# Designing an antibody Fv against a ThiS family protein

The target is a ThiS family protein from Actinomycetes.

Target sequence: MTQVRYFAAAAEAAGRHGESLAAATVGELRELMVARHGETLERVLSRCSLLVDGVASPDDVFLDDDTVVDVLPPFAGG

Starting Fv, numbered sequentially along each chain: VH: QVQLVESGGGLIQPGGSLRLSCAVSGFTFSSADMTWVRQAPGKGLEWVSVILKGGVIRYADSVVGRFTISRDNSKNTLYLQMNSLRAEDTAVYYCASVVPRDSRGFSLDYWGQGTLVTVSS VL: DIQMTQSPSTLSASVGDRVTITCRASQSIDDYLAWYQQKPGKAPKLLIYDTDKLQSGVPSRFSGSGSGTEFTLTISSLQPDDFATYYCQQDDGDFRLTFGQGTKVDIK

All structures and outcomes here are computed predictions, not laboratory measurements.

## Around target A35 and R36

What does VH D33->I + VH D102->V do? VH D33 grazes target A35, and VH D102 hydrogen-bonds to target T40.

Prediction: The variant underperforms in silico against the reference, the best design so far, which is the starting Fv. VH I33 rests against target A35, but VH V102 finds no lasting contact. Losing the T40 bond may be the cost, though the edits are not separated.

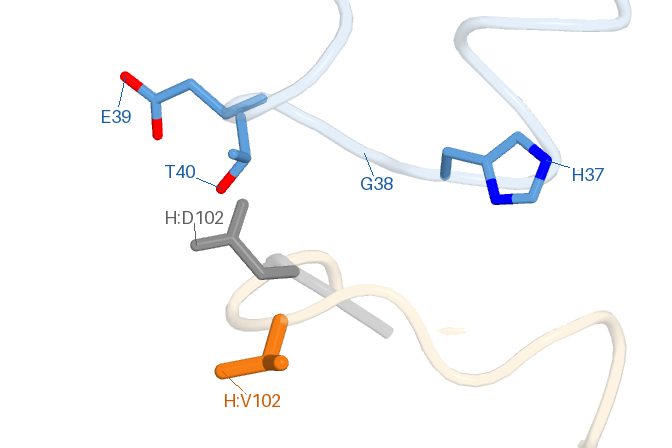
VH D102->V beside target H37, G38, E39 and T40, with the old side chain gray, the new one orange and target residues blue. Only one of the repeated predictions is pictured each time, with dashes for its possible hydrogen bonds; the text counts only contacts that most of the models share.

How does VH L52->M + VH R58->S + VL F95->T fare? VH L52 lies against target A35, and VL F95 covers target L32, A35 and R36. VH R58 forms a salt bridge with target E28 and a hydrogen bond to the target A22 backbone.

Prediction: The modelled interaction gets much weaker, and no reliable binding pose emerges. Removing an aromatic ring and a salt bridge together plausibly leaves too little to hold the Fv in place.

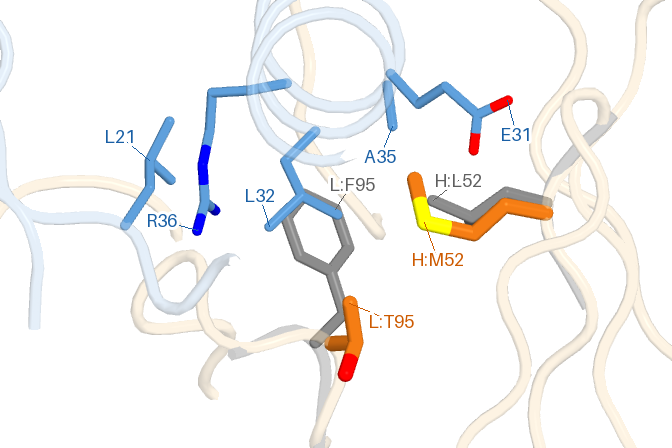
VL F95->T and VH L52->M, overlaid on the reference pose near target L21, E31, L32, A35 and R36.

What about VH L52->Y + VL Y32->N? The leucine contacts target A35, while VL Y32 hydrogen-bonds to target R16 and E19 and leans on R36.

Prediction: This variant underperforms badly in silico and cannot be placed with confidence. Tyrosine may crowd target A35, or asparagine may be too short to replace the VL ring.

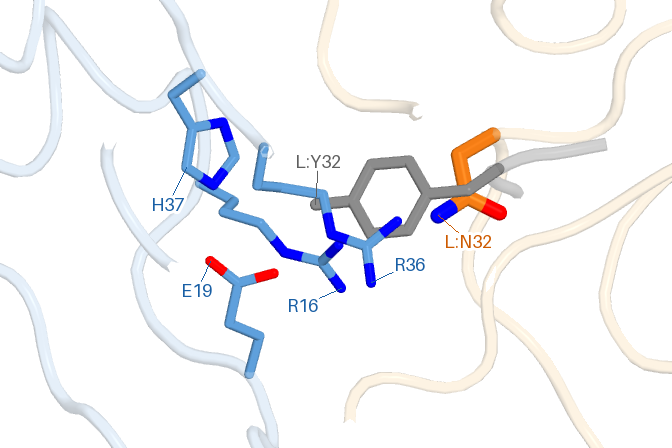
VL Y32->N, overlaid on the reference pose near target R16, E19, R36 and H37.

## CDR-H2 and CDR-L3

What follows from VH G54->S + VH V56->I + VL D94->M? VH G54 skims target E31, VH V56 sits against target E28 and E31, and VL D94 brushes target M1 and A22.

Prediction: The modelled interaction weakens. VH S54 meets target E31, VH I56 also reaches target L32, and VL M94 contacts target A22. Elsewhere, VL D30 loses its salt bridge to target R16, which may outweigh the added packing.

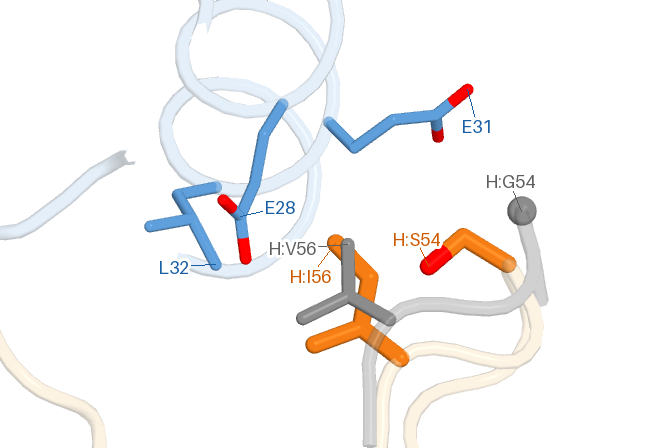
VH V56->I and VH G54->S with target E28, E31 and L32.

What happens with VL D91->F alone? The aspartate forms a salt bridge with target R36.

Prediction: The result is a much weaker modelled interaction, with no dependable pose. The lost charge pairing may contribute, but the bulky, rigid ring may simply not fit, so this does not show that the acid is essential.

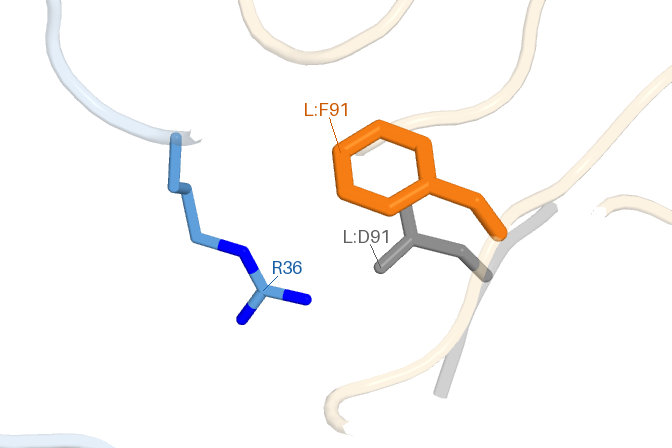
VL D91->F next to target R36.

How does VH V56->A + VL D94->P compare? The valine contacts target E28 and E31, and the aspartate only just reaches target M1 and A22.

Prediction: It underperforms the reference by a wide margin in silico, and its placement is uncertain. Alanine offers less packing surface and proline may distort CDR-L3; either could be responsible.

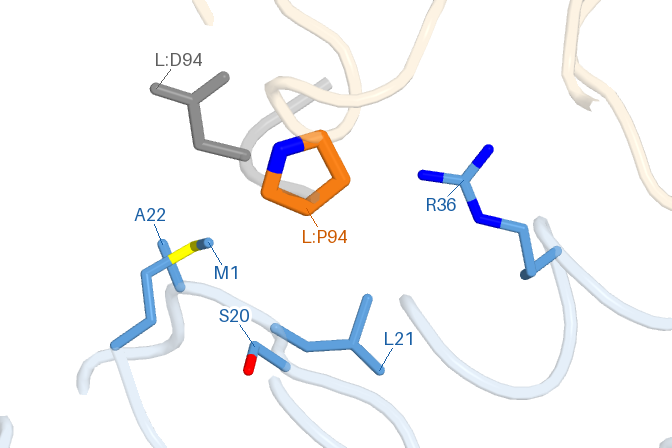
VL D94->P among target M1, S20, L21, A22 and R36.

## The VH loops along target V34 to E42

What does VH D33->S change? The aspartate makes only glancing contact with target A35.

Prediction: The variant outperforms in silico and becomes the reference. Serine is just as marginal a contact, but VH S103 now lies against target H37 and hydrogen-bonds to it and to the target A14 backbone. A small, neutral residue at VH 33 may therefore help indirectly, by letting CDR-H3 settle.

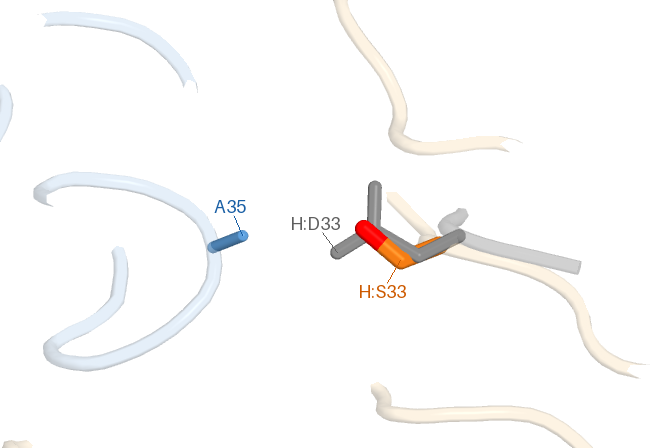
VH D33->S near target A35.

What comes of reversing a charge with VH D102->K? The aspartate hydrogen-bonds to target T40.

Prediction: The modelled interaction gets weaker. Lysine holds no steady contact, VH F106 leaves target A35, and the VL D91 backbone loses a hydrogen bond to target R36. Together with the earlier valine, this suggests that target T40 prefers a short hydrogen-bond acceptor.

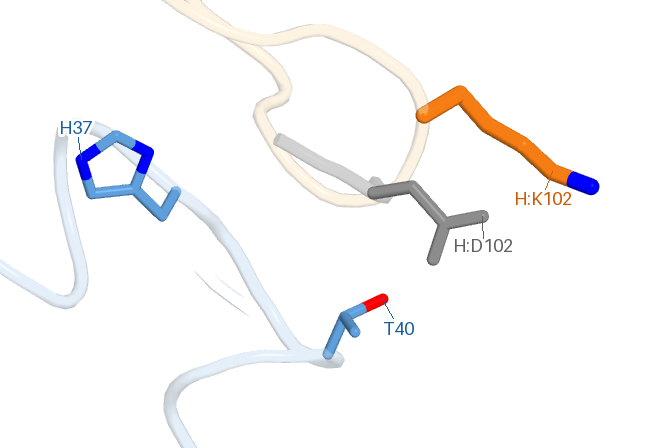
VH D102->K with target H37 and T40.

Does VH K53->R make a difference? The lysine forms a salt bridge with target E42.

Prediction: Performance in silico is essentially unchanged, so the reference keeps lysine. Arginine preserves the bridge and adds contact with target V34, while the VL D91 backbone loses its bond to target R36. Either positive side chain appears to serve.

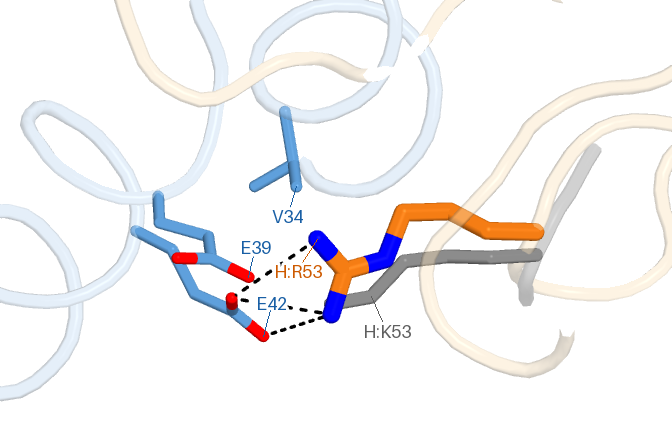
VH K53->R beside target V34, E39 and E42.

## Where VH and VL meet the target

What is the effect of VH L52->R + VL Y32->W + VL F95->G? VH L52 touches target A35, and VL F95 spans target L32, A35 and R36. In this reference, VL Y32 hydrogen-bonds to target R16, E19 and H37 and rests on R16, R36 and H37.

Prediction: The modelled interaction weakens sharply, leaving no trustworthy pose. Likely causes include a charge facing nonpolar target A35, the missing tyrosine hydroxyl and the gap left by phenylalanine.

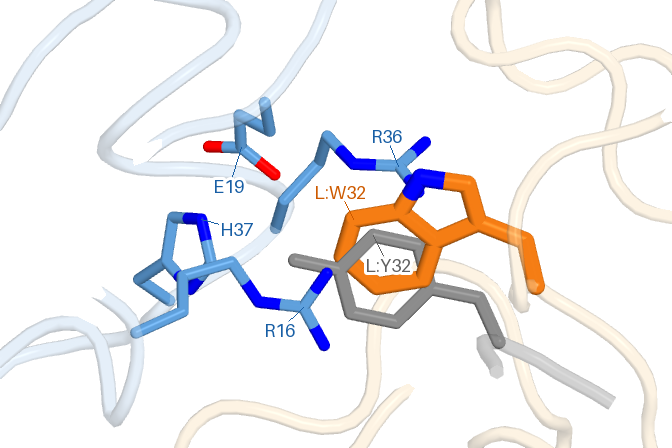
VL Y32->W with target R16, E19, R36 and H37.

Where does VH P100->S + VH R104->H + VL D94->Y lead? The old residues lightly brush target E39, R36 and A22, respectively.

Prediction: The modelled interaction gets stronger, and all three edits enter the reference. VH H104 nestles against target A14 and H37, hydrogen-bonds to H37, and bonds through its backbone to target R36. VL Y94 lies on target A22, VH S100 has no stable contact, and VH S103 gives up its bonds to target A14 and H37. The new rings may fit more closely than the charged groups they replace, though no edit is tested alone.

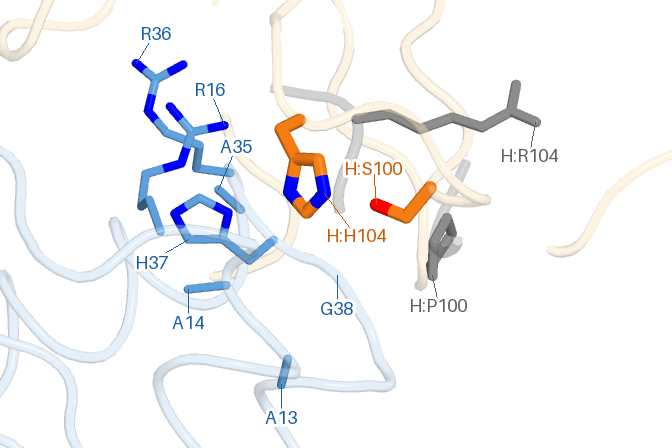
VH R104->H and VH P100->S near target A13, A14, R16 and A35 to G38.

What results from VL Y32->Q + VL G93->M? The tyrosine hydrogen-bonds to target R16 and E19 and lies against R16 and R36. The glycine pairs backbone to backbone with target A22.

Prediction: In silico, the variant underperforms heavily. VL M93 keeps the backbone bond and reaches target M1, but VL Q32 retains only the hydrogen bond to target R16. The backbone bond to target R36 shifts from VH H104 to VH G105. Losing the ring may be costly, as may adding bulk at the glycine.

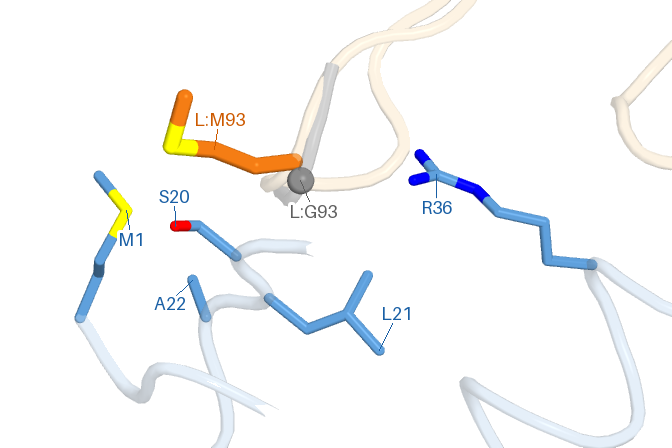
VL G93->M among target M1, S20, L21, A22 and R36.

And VH V56->R + VL G93->Y + VL Y94->V? VH V56 now contacts target E31 and L32, VL G93 bonds to the target A22 backbone, and VL Y94 rests on that same alanine.

Prediction: A far weaker modelled interaction results. VH R56 gains salt bridges to target E28 and E31, and VL Y93 keeps the backbone bond while touching target M1 and S20. However, VL V94 scarcely reaches target A22, and VH R58 loses its bond there. The new charge pairs apparently cannot offset disruption around target A22.

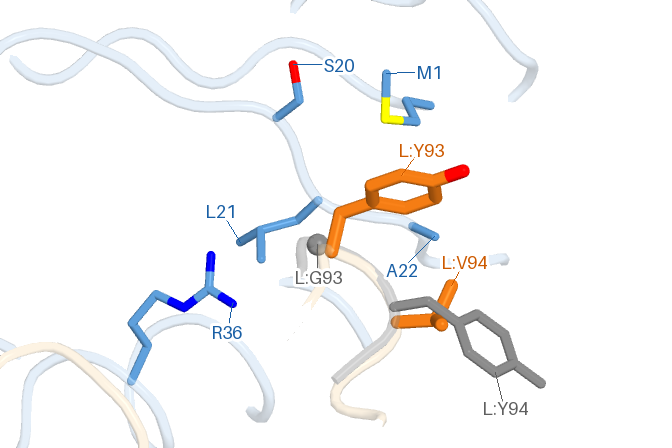
VL G93->Y and VL Y94->V with target M1, S20, L21, A22 and R36.

How does VH S100->L + VH H104->N + VL Y32->D perform? VH S100 has no regular partner, VH H104 engages target A14, R36 and H37, and VL Y32 engages target R16, E19 and R36.

Prediction: It underperforms severely in silico, with no credible pose to inspect. Swapping both rings for short polar groups probably strips packing from this patch, although the leucine may also contribute.

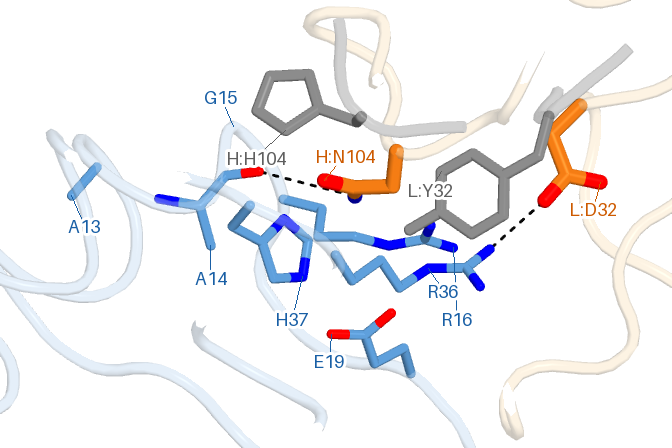
VH H104->N and VL Y32->D near target A13 to R16, E19, R36 and H37.

What does VH V98->K + VL D91->I do? The valine has no persistent target contact, while the aspartate forms a salt bridge with target R36.

Prediction: The variant outperforms in silico and takes over as the reference. VH K98 hydrogen-bonds to the target A35 backbone, while VL I91 only grazes target R36. VH L52 extends onto target E31 and L32, and the VH G54 backbone bonds to target E31. Lysine's long reach and the closer CDR-H2 fit may compensate for the lost bridge, and isoleucine may fit where phenylalanine does not. Neither edit can be credited alone.

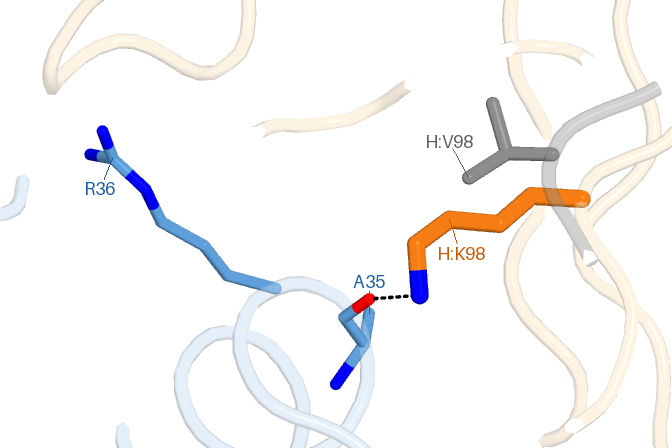
VH V98->K beside target A35 and R36.

## The whole interface

The best design carries VH D33->S + VH V98->K + VH P100->S + VH R104->H + VL D91->I + VL D94->Y. It far outperforms the starting Fv in silico, and its interface is predicted with confidence.

Final sequence: VH: QVQLVESGGGLIQPGGSLRLSCAVSGFTFSSASMTWVRQAPGKGLEWVSVILKGGVIRYADSVVGRFTISRDNSKNTLYLQMNSLRAEDTAVYYCASKVSRDSHGFSLDYWGQGTLVTVSS VL: DIQMTQSPSTLSASVGDRVTITCRASQSIDDYLAWYQQKPGKAPKLLIYDTDKLQSGVPSRFSGSGSGTEFTLTISSLQPDDFATYYCQQIDGYFRLTFGQGTKVDIK

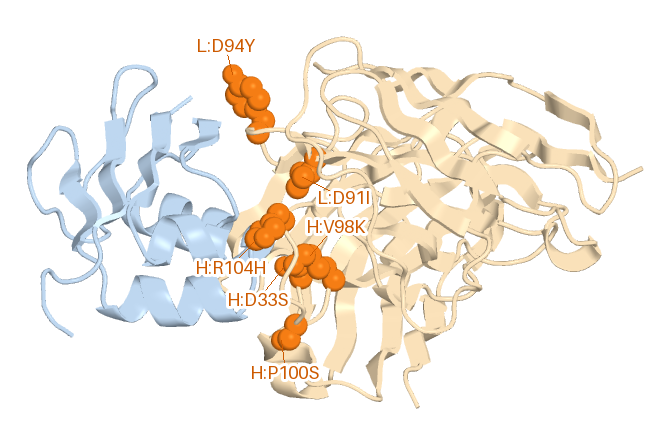
The final complex, with the target pale blue, the binder pale orange and side chains that differ from the start as orange spheres.

The predictions favor a nonpolar center, with VH L52, VH V56, VH F106 and VL F95 covering the target helix from E28 to R36. Rings suit its flanks: VH H104 at target A14, G15 and H37, VL Y32 at target G15 and R16, and VL Y94 at target M1 and A22.

Around these, they favor complementary charges, with VH K53 facing target E42, VH R58 facing target E28, and VL D30 facing target R16 and R36. Short polar side chains at VH S100 and D102 hydrogen-bond to target E39 and T40. VH K98 reaches the target A35 backbone, VL G93 pairs with the target A22 backbone, and serine is preferred to aspartate at VH 33.

The predictions disfavor lysine at VH 102 and phenylalanine at VL 91. Every variant that replaces VH L52, V56 or R58, or VL Y32, G93 or F95, also underperforms in silico, though always with several edits at once. Extra packing or salt bridges are no guarantee of a stronger modelled interaction when existing contacts are lost along the way.